# Nanobody edits against a peptidylprolyl isomerase

The target was a peptidylprolyl isomerase from Oscillatoriales, possibly a single domain of it.

Target sequence: MANPFLTVNDEPIILGQALKYLQAAGKLQPMVTDILREYILDRELQSRTDLEIPPASIEQSVVNFRLERNLSDPQAFQQWLESNRMTYEAFHQQIVSGFKREKLKLSIVQPQLEEYFQQRKPALDAVVLSRISLNDYELAETLVSRLKEQESRFEELAREHSITNERSFGGMMGAVGWSTIPDNLKVILQQTPPGQIVGPMEVEGGWCIFRVDEFLEASLDNPQVKQRLQNELFDQWLNQQLQSAKITLNIQE

Starting nanobody: QVQLVESGGGLVQPRGSLRLSCAASGFTFSISVMSWYRQAPGKEREMVSTILRDGDTTNYSDSVKGRFTISRDNAKNTVYLHMNSLKPEDTAVYYCNAYSGGFSPWGQGTQVTVSS

In silico complex, binder last:
């Protein structure tokens, strides 16, 4: 008799049956993927002997863990370890493993990160854009003339004349990703210095005047961009490892 | 960890003033576009004010223009909203928002209540 994975009201559920429940719920494949990713990581970590973890980094992580869980009191921490049936050595090894996993990830992704960033940059770049939307071409030309002669402020004309919702915010659309801008307009705006206007341009049966307020270039100096791209590269590496492996799913008993 | 933490909200009399602050961490504040939004009960969230990276280019909604001033201190990673001549219709939860490198994090909000 196999040992039960779960017991519900004294009724045993063995692991094979539990996996069949996950399969019936449509959740088995995501779990199998997670298992395989952990397997790939574990085997790669076992093969690497060059992953050094500074002891001070481990100590700081232990401190942070205890603070986050209100375990700064030594008695509370010891009780937490006992309730989880964990020795301090096992806890410490989990912290070390976490650091080794991160160091492994960085060693894999860092050589490609700059090139990958350049490939992804067009999808991350944006522009702060303002517009005045109009139905009447002659009005649009008049307003362009008034803007170029500095007779009126863009925001004032947007509030007074524009027919789109951002008029109440002086025409400012905010940060707009380049992927949402039609290609013909994108080319013109990318060549337009900040503060300059473009138009009148025909847009969907009407007329628009645009102002480029600021180009927002993505940068790897932004920790969120860096982390996202590192995660994307690491996921790609994991998927490559899985695609090169022969995997057979055996659910029995 | 990216965080935007608003503060400075509260209960205020009509025509009173408040100063909201939003402290930012976990991203490069100096290259971010910062905005304030607000949401009154039963209404959609609306943009209130925006300040560009240079700290000098600002914009305001019609409903607050002339009464509210946005500013930023890149050394302190903080954006401010100085609110003057407050009206009951300014009652809302005020949210800080940033745009940086394809990410647009939000704060949790701070309540501003202007008594009628």
């Amino acid at each position: 008799m196999a040992n039960p994975f779960l017991t519900v009201n004294d009724e045993p559920i063995i692991l094979g049956q539990a996996l069949k429940y996950l399969q019936a719920a449509g959740k088995l494949q995501p779990m199998v993927t997670d298992i395989l990713r952990e397997y790939i990581l574990d085997r790669e970590l076992q093969s690497r002997t060059d992953l050094e973890i500074p002891p001070a980094s481990i100590e700081q992580s232990v401190v942070n863990f205890r603070l986050e869980r209100n375990l700064s009191d030594p008695q509370a921490f010891q009780q937490w370890l006992e309730s989880n049936r964990m020795t301090y050595e096992a806890f410490h090894q989990q912290i070390v493993s976490g650091f080794k996993r991160e160091k492994l990830k960085l060693s894999i992704v860092q050589p490609q990160l700059e090139e990958y960033f350049q490939q992804r940059k067009p999808a991350l770049d944006a522009v702060v854009l303002s517009r005045i939307s109009l139905n009447d071409y002659e009005l649009a030309e008049t307003l362009v003339s008034r803007l170029k002669e500095q007779e009126s402020r863009f925001e004032e004309l947007a509030r007074e004349h524009s027919i789109t919702n951002e008029r109440s915010f002086g025409g400012m659309m905010g940060a707009v990703g380049w992927s949402t801008i039609p290609d013909n307009l994108k080319v013109i705006l990318q060549q337009t210095p900040p503060g300059q206007i473009v138009g009148p341009m025909e847009v969907e049966g009407g007329w628009c005047i645009f102002r480029v307020d600021e180009f927002l270039e993505a940068s790897l100096d932004n920790p969120q961009v860096k982390q996202r791209l590192q995660n994307e590269l690491f996921d790609q590496w994991l998927n490559q490892q899985l695609q090169s492996a022969k995997i057979t799913l055996n659910i029995q008993e | 960890q990216v965080q935007l933490v608003e503060s400075g909200g509260g209960l205020v009399q009509p025509r009173g003033s408040l100063r909201l602050s939003c402290a930012a961490s976990g991203f490069t504040f100096s290259i971010s576009v910062m905005s304030w939004y607000r949401q009154a009960p039963g209404k959609e969230r609306e943009m209130v004010s925006t300040i560009l990276r240079d700290g000098d280019t600002t914009n305001y909604s019609d409903s607050v223009k002339g009464r509210f001033t946005i500013s930023r201190d890149n050394a302190k990673n903080t954006v401010y909203l100085h609110m003057n001549s407050l009206k009951p219709e300014d009652t809302a939860v005020y949210y800080c928002n940033a745009y940086s490198g394809g990410f647009s994090p939000w704060g949790q909000g701070t309540q501003v209540t202007v008594s009628s």

The target site combined strand residues, including V128, A175 and D213 to L216, with helices and loops bearing R159, F169, M172, N222, Q224 and R228. Numbering is sequential along each chain, not by an antibody scheme. All structures and binding effects here were computed, and none were measured.

## 1. R53->Y and S100->A

In CDR2, R53 formed a salt bridge with target E214, lay against L216 and hydrogen-bonded to the F215 backbone. In CDR3, S100 hydrogen-bonded to target N222. Predicted binding was far weaker, and no reliable complex emerged. Losing the salt bridge was a plausible cause, though the edits were not separated.

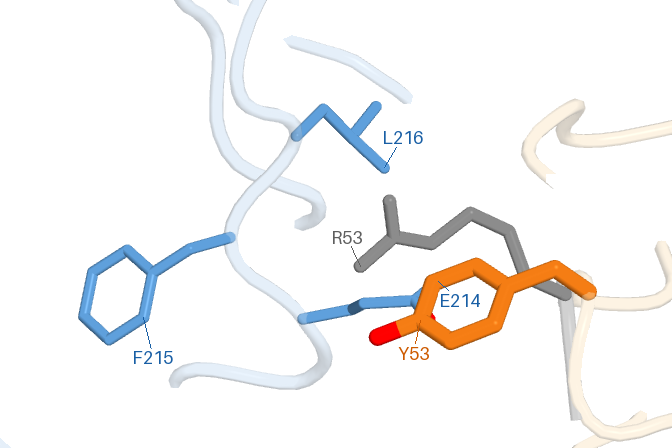
R53->Y overlaid on the earlier pose, with the old side chain gray, the new one orange and target E214, F215 and L216 blue. These views use one predicted model apiece and draw its polar contacts as dashes; the text goes by what most predictions agree on, which may be fewer bonds.

## 2. T58->A and S100->A

The removal of S100's bond to target N222 was now paired with an edit at CDR2 T58, which had no stable target contact. This candidate was predicted to bind more tightly and became the current lead. A58 remained uninvolved, A100 only grazed target N222, and binder G102 gained a backbone hydrogen bond to target L124. CDR3 may have settled better, but neither edit could be credited alone.

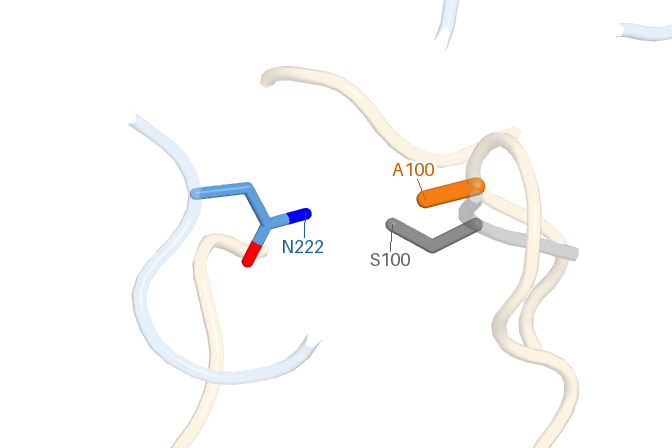
S100->A beside target N222.

## 3. F27->Q and G101->F

CDR1 F27 brushed target Q224, while CDR3 G101 lightly touched target L124, L216, A218 and V225. The pair was predicted to weaken binding greatly. Q27 kept its marginal contact, and F101 rested against target L216, E217, A218 and V225. However, binder V33, L52 and R53 lost contacts with target L216, E214 and F215, respectively, suggesting that the added ring displaced its neighbours.

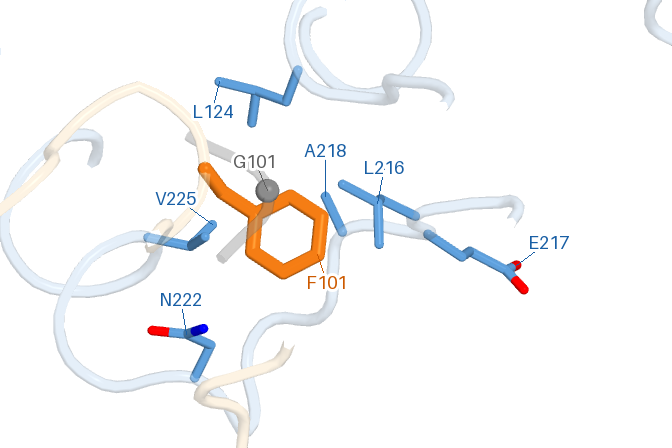
G101->F among target L216, E217, A218 and V225.

## 4. T28->L

T28 in CDR1 just reached target P223. With leucine, predicted binding was weaker. L28 skimmed target D221, N222 and P223, perhaps leaving a hydrophobic side chain exposed at a largely polar edge.

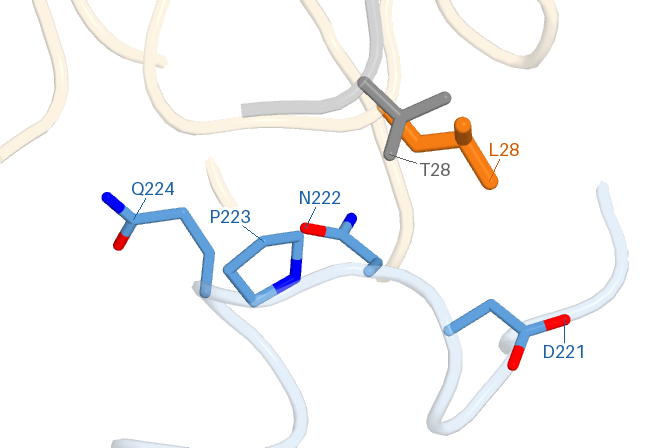
T28->L near target D221, N222 and P223.

## 5. L52->I and Y99->L

CDR2 L52 sat against target V128, D213 and E214, and CDR3 Y99 covered target A126, A175 and L216. These edits were predicted to be severely damaging, leaving no dependable binding geometry. Altered branching at 52, loss of the ring at 99, or both may have spoiled the fit.

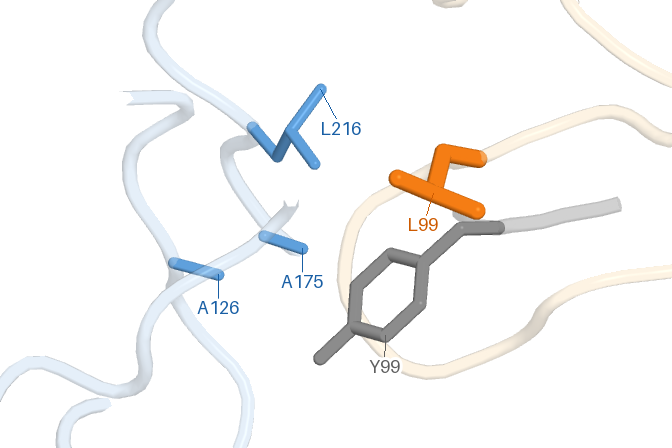
Y99->L with target A126, A175 and L216.

## 6. N59->L and Y99->F

CDR2 N59 contacted target F169 and M172 and hydrogen-bonded to the F169 backbone, while Y99 lay over target A126, A175 and L216. The candidate was predicted to bind far more weakly and could not be placed with confidence. Both edits removed polar groups, but only N59 had shown a hydrogen bond to the target, making its loss a reasonable suspect.

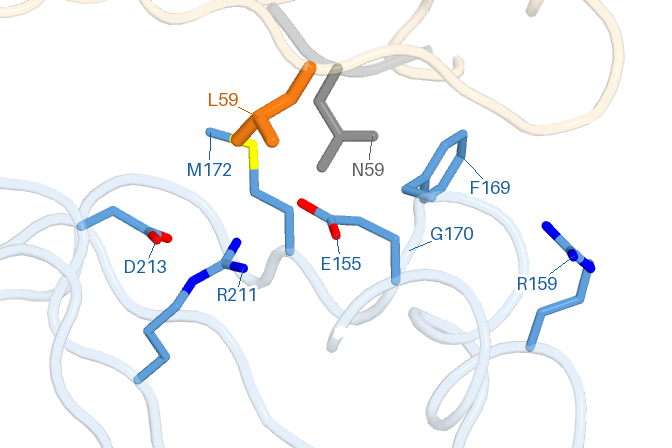
N59->L near target F169, M172 and D213.

## 7. R53->F

In the current lead, R53 engaged target E214, F215 and L216. This single edit was predicted to weaken binding sharply, and the bound arrangement became uncertain. Like tyrosine earlier, phenylalanine lacked the positive charge that the acidic target E214 appeared to favor.

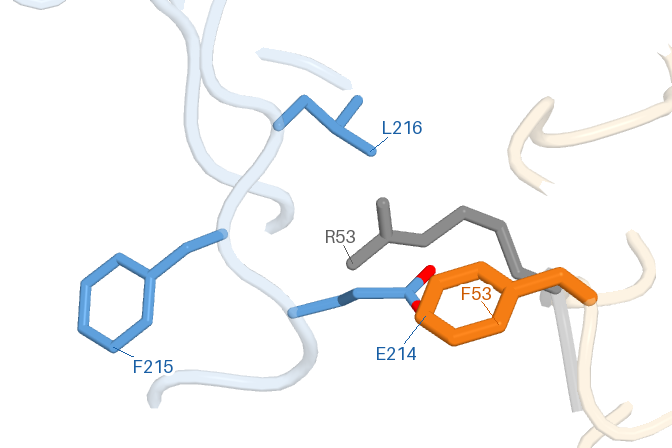
R53->F overlaid on the earlier pose, with target E214, F215 and L216.

## 8. G102->P

The backbone of CDR3 G102 hydrogen-bonded to target L124 and R228. Predicted binding was much weaker with proline, and no credible complex remained. Proline has no backbone amide hydrogen and restricts loop geometry, either of which could have disrupted this close approach.

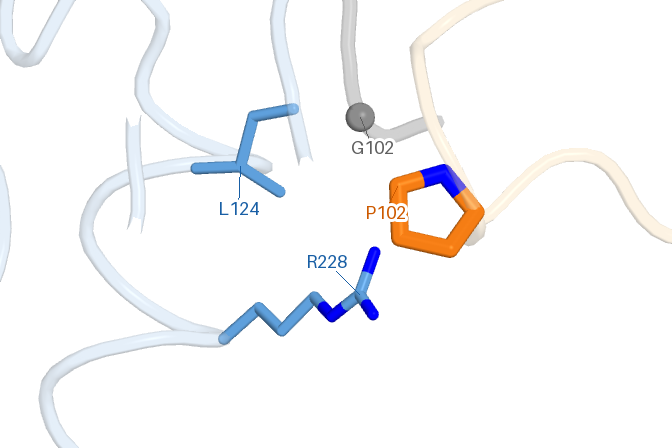
G102->P overlaid on the earlier pose, with target L124 and R228.

## 9. F27->Y and F103->W

Both binder residues met target Q224, F27 faintly and CDR3 F103 more fully. Enlarging them was predicted to be highly damaging. No trustworthy pose was available to explain why, although crowding around target Q224 was possible.

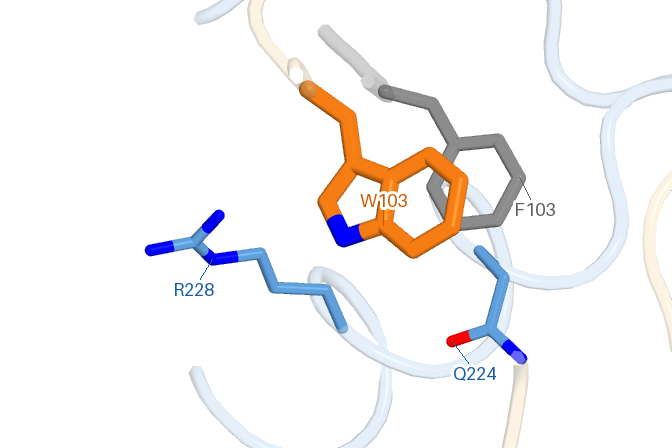
F103->W beside target Q224 and R228.

## 10. Y99->V and G102->Y

Y99 contacted target A126, A175 and L216, and G102 supplied backbone bonds to target L124 and R228. Predicted binding was far weaker, with no clear docking arrangement. Valine may have left a gap, while tyrosine may have needed more room than the glycine position offered.

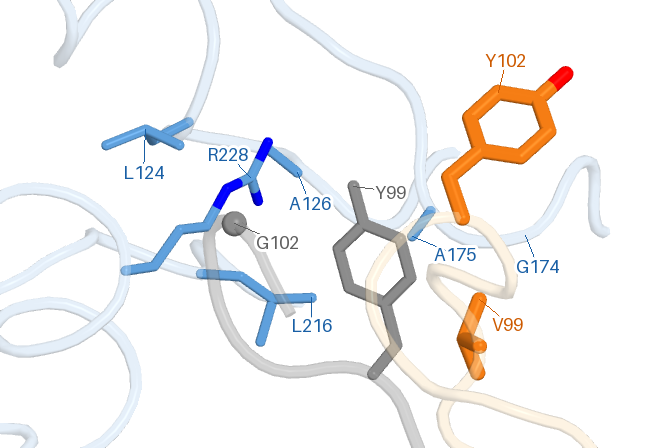
Y99->V and G102->Y overlaid on the earlier pose, with target L124, A175, L216 and R228.

## 11. L52->F and N59->M

L52 leaned on target V128, D213 and E214, while N59 met target F169 and M172. This candidate was predicted to bind much more weakly, and its placement was unresolved. Extra bulk at 52 or the missing polar group at 59 could have been responsible.

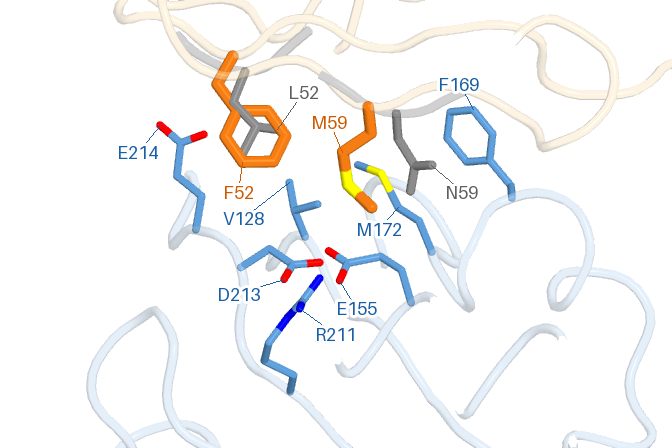
L52->F and N59->M with target V128, F169, M172, D213 and E214.

## 12. N59->Y

This edit replaced the amide that bonded to the target F169 backbone, next to M172. It was predicted to strengthen binding and was carried into the current lead. Y59 retained contact with target F169 and M172 and hydrogen-bonded to D213. A ring with a polar tip apparently suited this mixed surface, offering a bond that leucine and methionine could not. The gain came despite binder G102 losing both backbone bonds and K65 no longer resting on target R159.

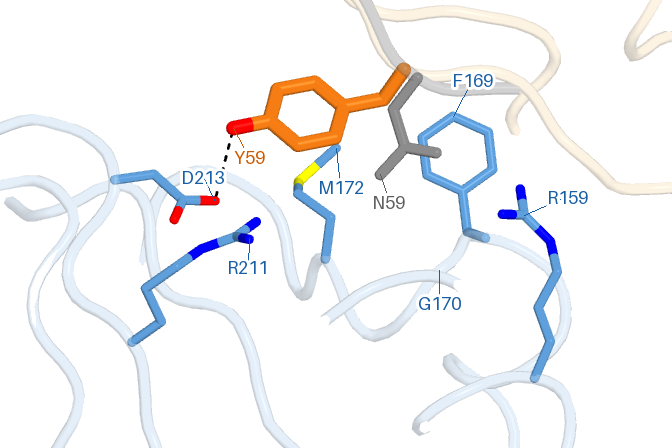
N59->Y among target F169, M172 and D213.

## 13. A100->T and F103->A

A100 grazed target N222, and F103 lay against target Q224 and R228. Together, the edits were predicted to weaken binding. T100 hydrogen-bonded to target N222 and binder G102 recovered its backbone bonds, but A103 contacted only target Q224. Losing the ring may have outweighed those gains, or threonine may itself have fitted poorly.

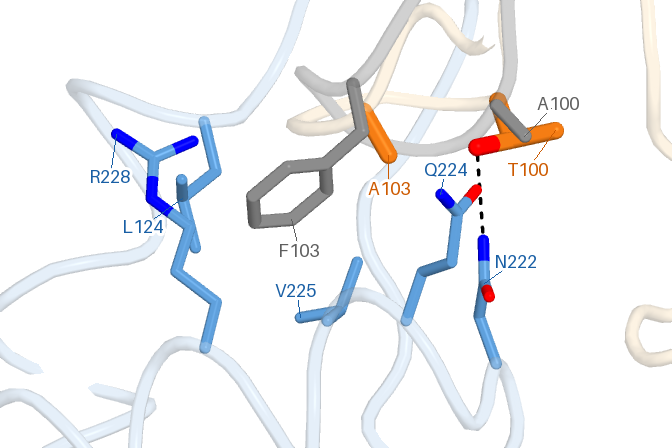
A100->T and F103->A near target N222, Q224 and R228.

## 14. A58->T and Y99->Q

A58, with no lasting target contact, reverted to threonine, while glutamine replaced the ring over target A126, A175 and L216. The combination was predicted to be advantageous and became the current lead. T58 stayed clear of the target, and Q99 touched target A175 and hydrogen-bonded to its backbone. Binder T50 gained contact with target F169, and G102 regained its bond to target L124. The Q99 bond offered a likely explanation, though the reversion may have contributed.

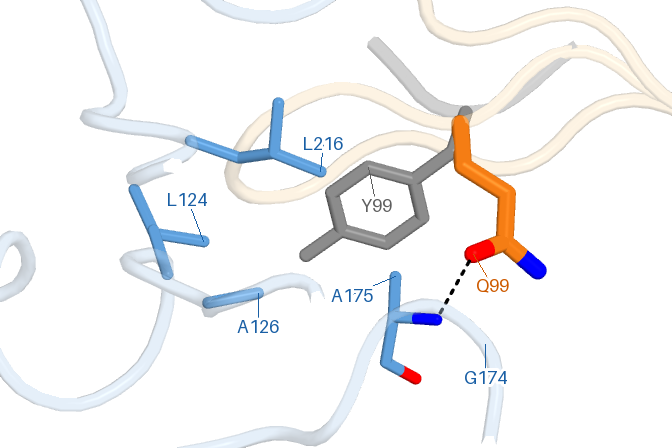
Y99->Q with target A126, A175 and L216.

## 15. Q99->L

Q99 rested on target A175 and bonded to its backbone. With leucine, predicted binding was far weaker. L99 kept the contact but lost the bond, suggesting that a side chain smaller than tyrosine needed a polar interaction to compensate for reduced packing.

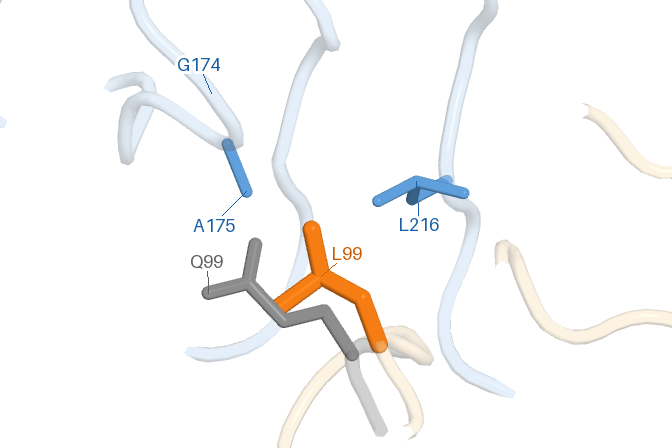
Q99->L beside target G174, A175 and L216.

## 16. Q99->V and G102->M

Q99 bonded to target A175, and the G102 backbone to target L124 and R228. Replacing both was predicted to be very damaging, and no reliable interface was obtained. Valine could not supply glutamine's bond, and methionine may have crowded the loop, but their effects were not separable.

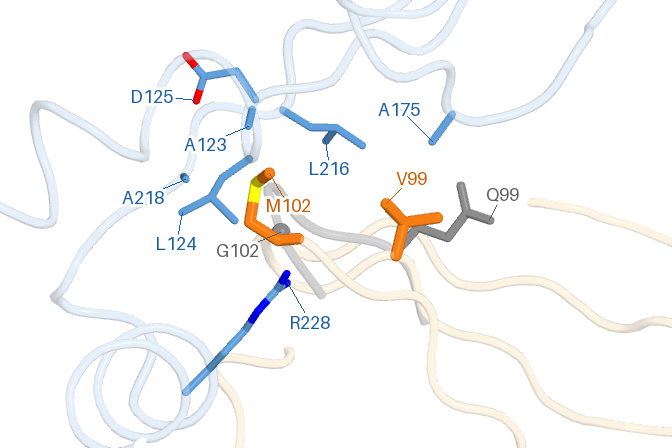
Q99->V and G102->M overlaid on the earlier pose, with target L124, A175 and R228.

## The resulting design

Candidate 14 was best overall, with predicted binding far stronger than that of the start. Its net edits were N59->Y, Y99->Q and S100->A.

Final sequence: QVQLVESGGGLVQPRGSLRLSCAASGFTFSISVMSWYRQAPGKEREMVSTILRDGDTTYYSDSVKGRFTISRDNAKNTVYLHMNSLKPEDTAVYYCNAQAGGFSPWGQGTQVTVSS

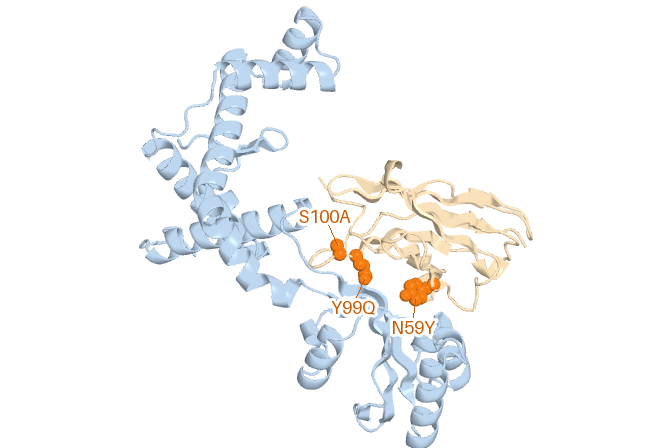
The final complex, with the target pale blue, the binder pale orange and N59->Y, Y99->Q and S100->A as orange spheres.

The predictions favored binder side chains that combined packing with a well-placed polar group: arginine at 53 for target E214, tyrosine at 59 for target F169, M172 and D213, and glutamine at 99 for the target A175 backbone. They also favored glycine at 102, close to target L124 and R228. Support for binder L52, A100, G101 and F103 came only from paired edits, and the salt bridge from framework D62 to target R159 went untested. The predictions argued against aromatic replacements at 53, purely hydrophobic side chains at 59 or 99, leucine at 28, and added bulk or rigidity at 101 and 102.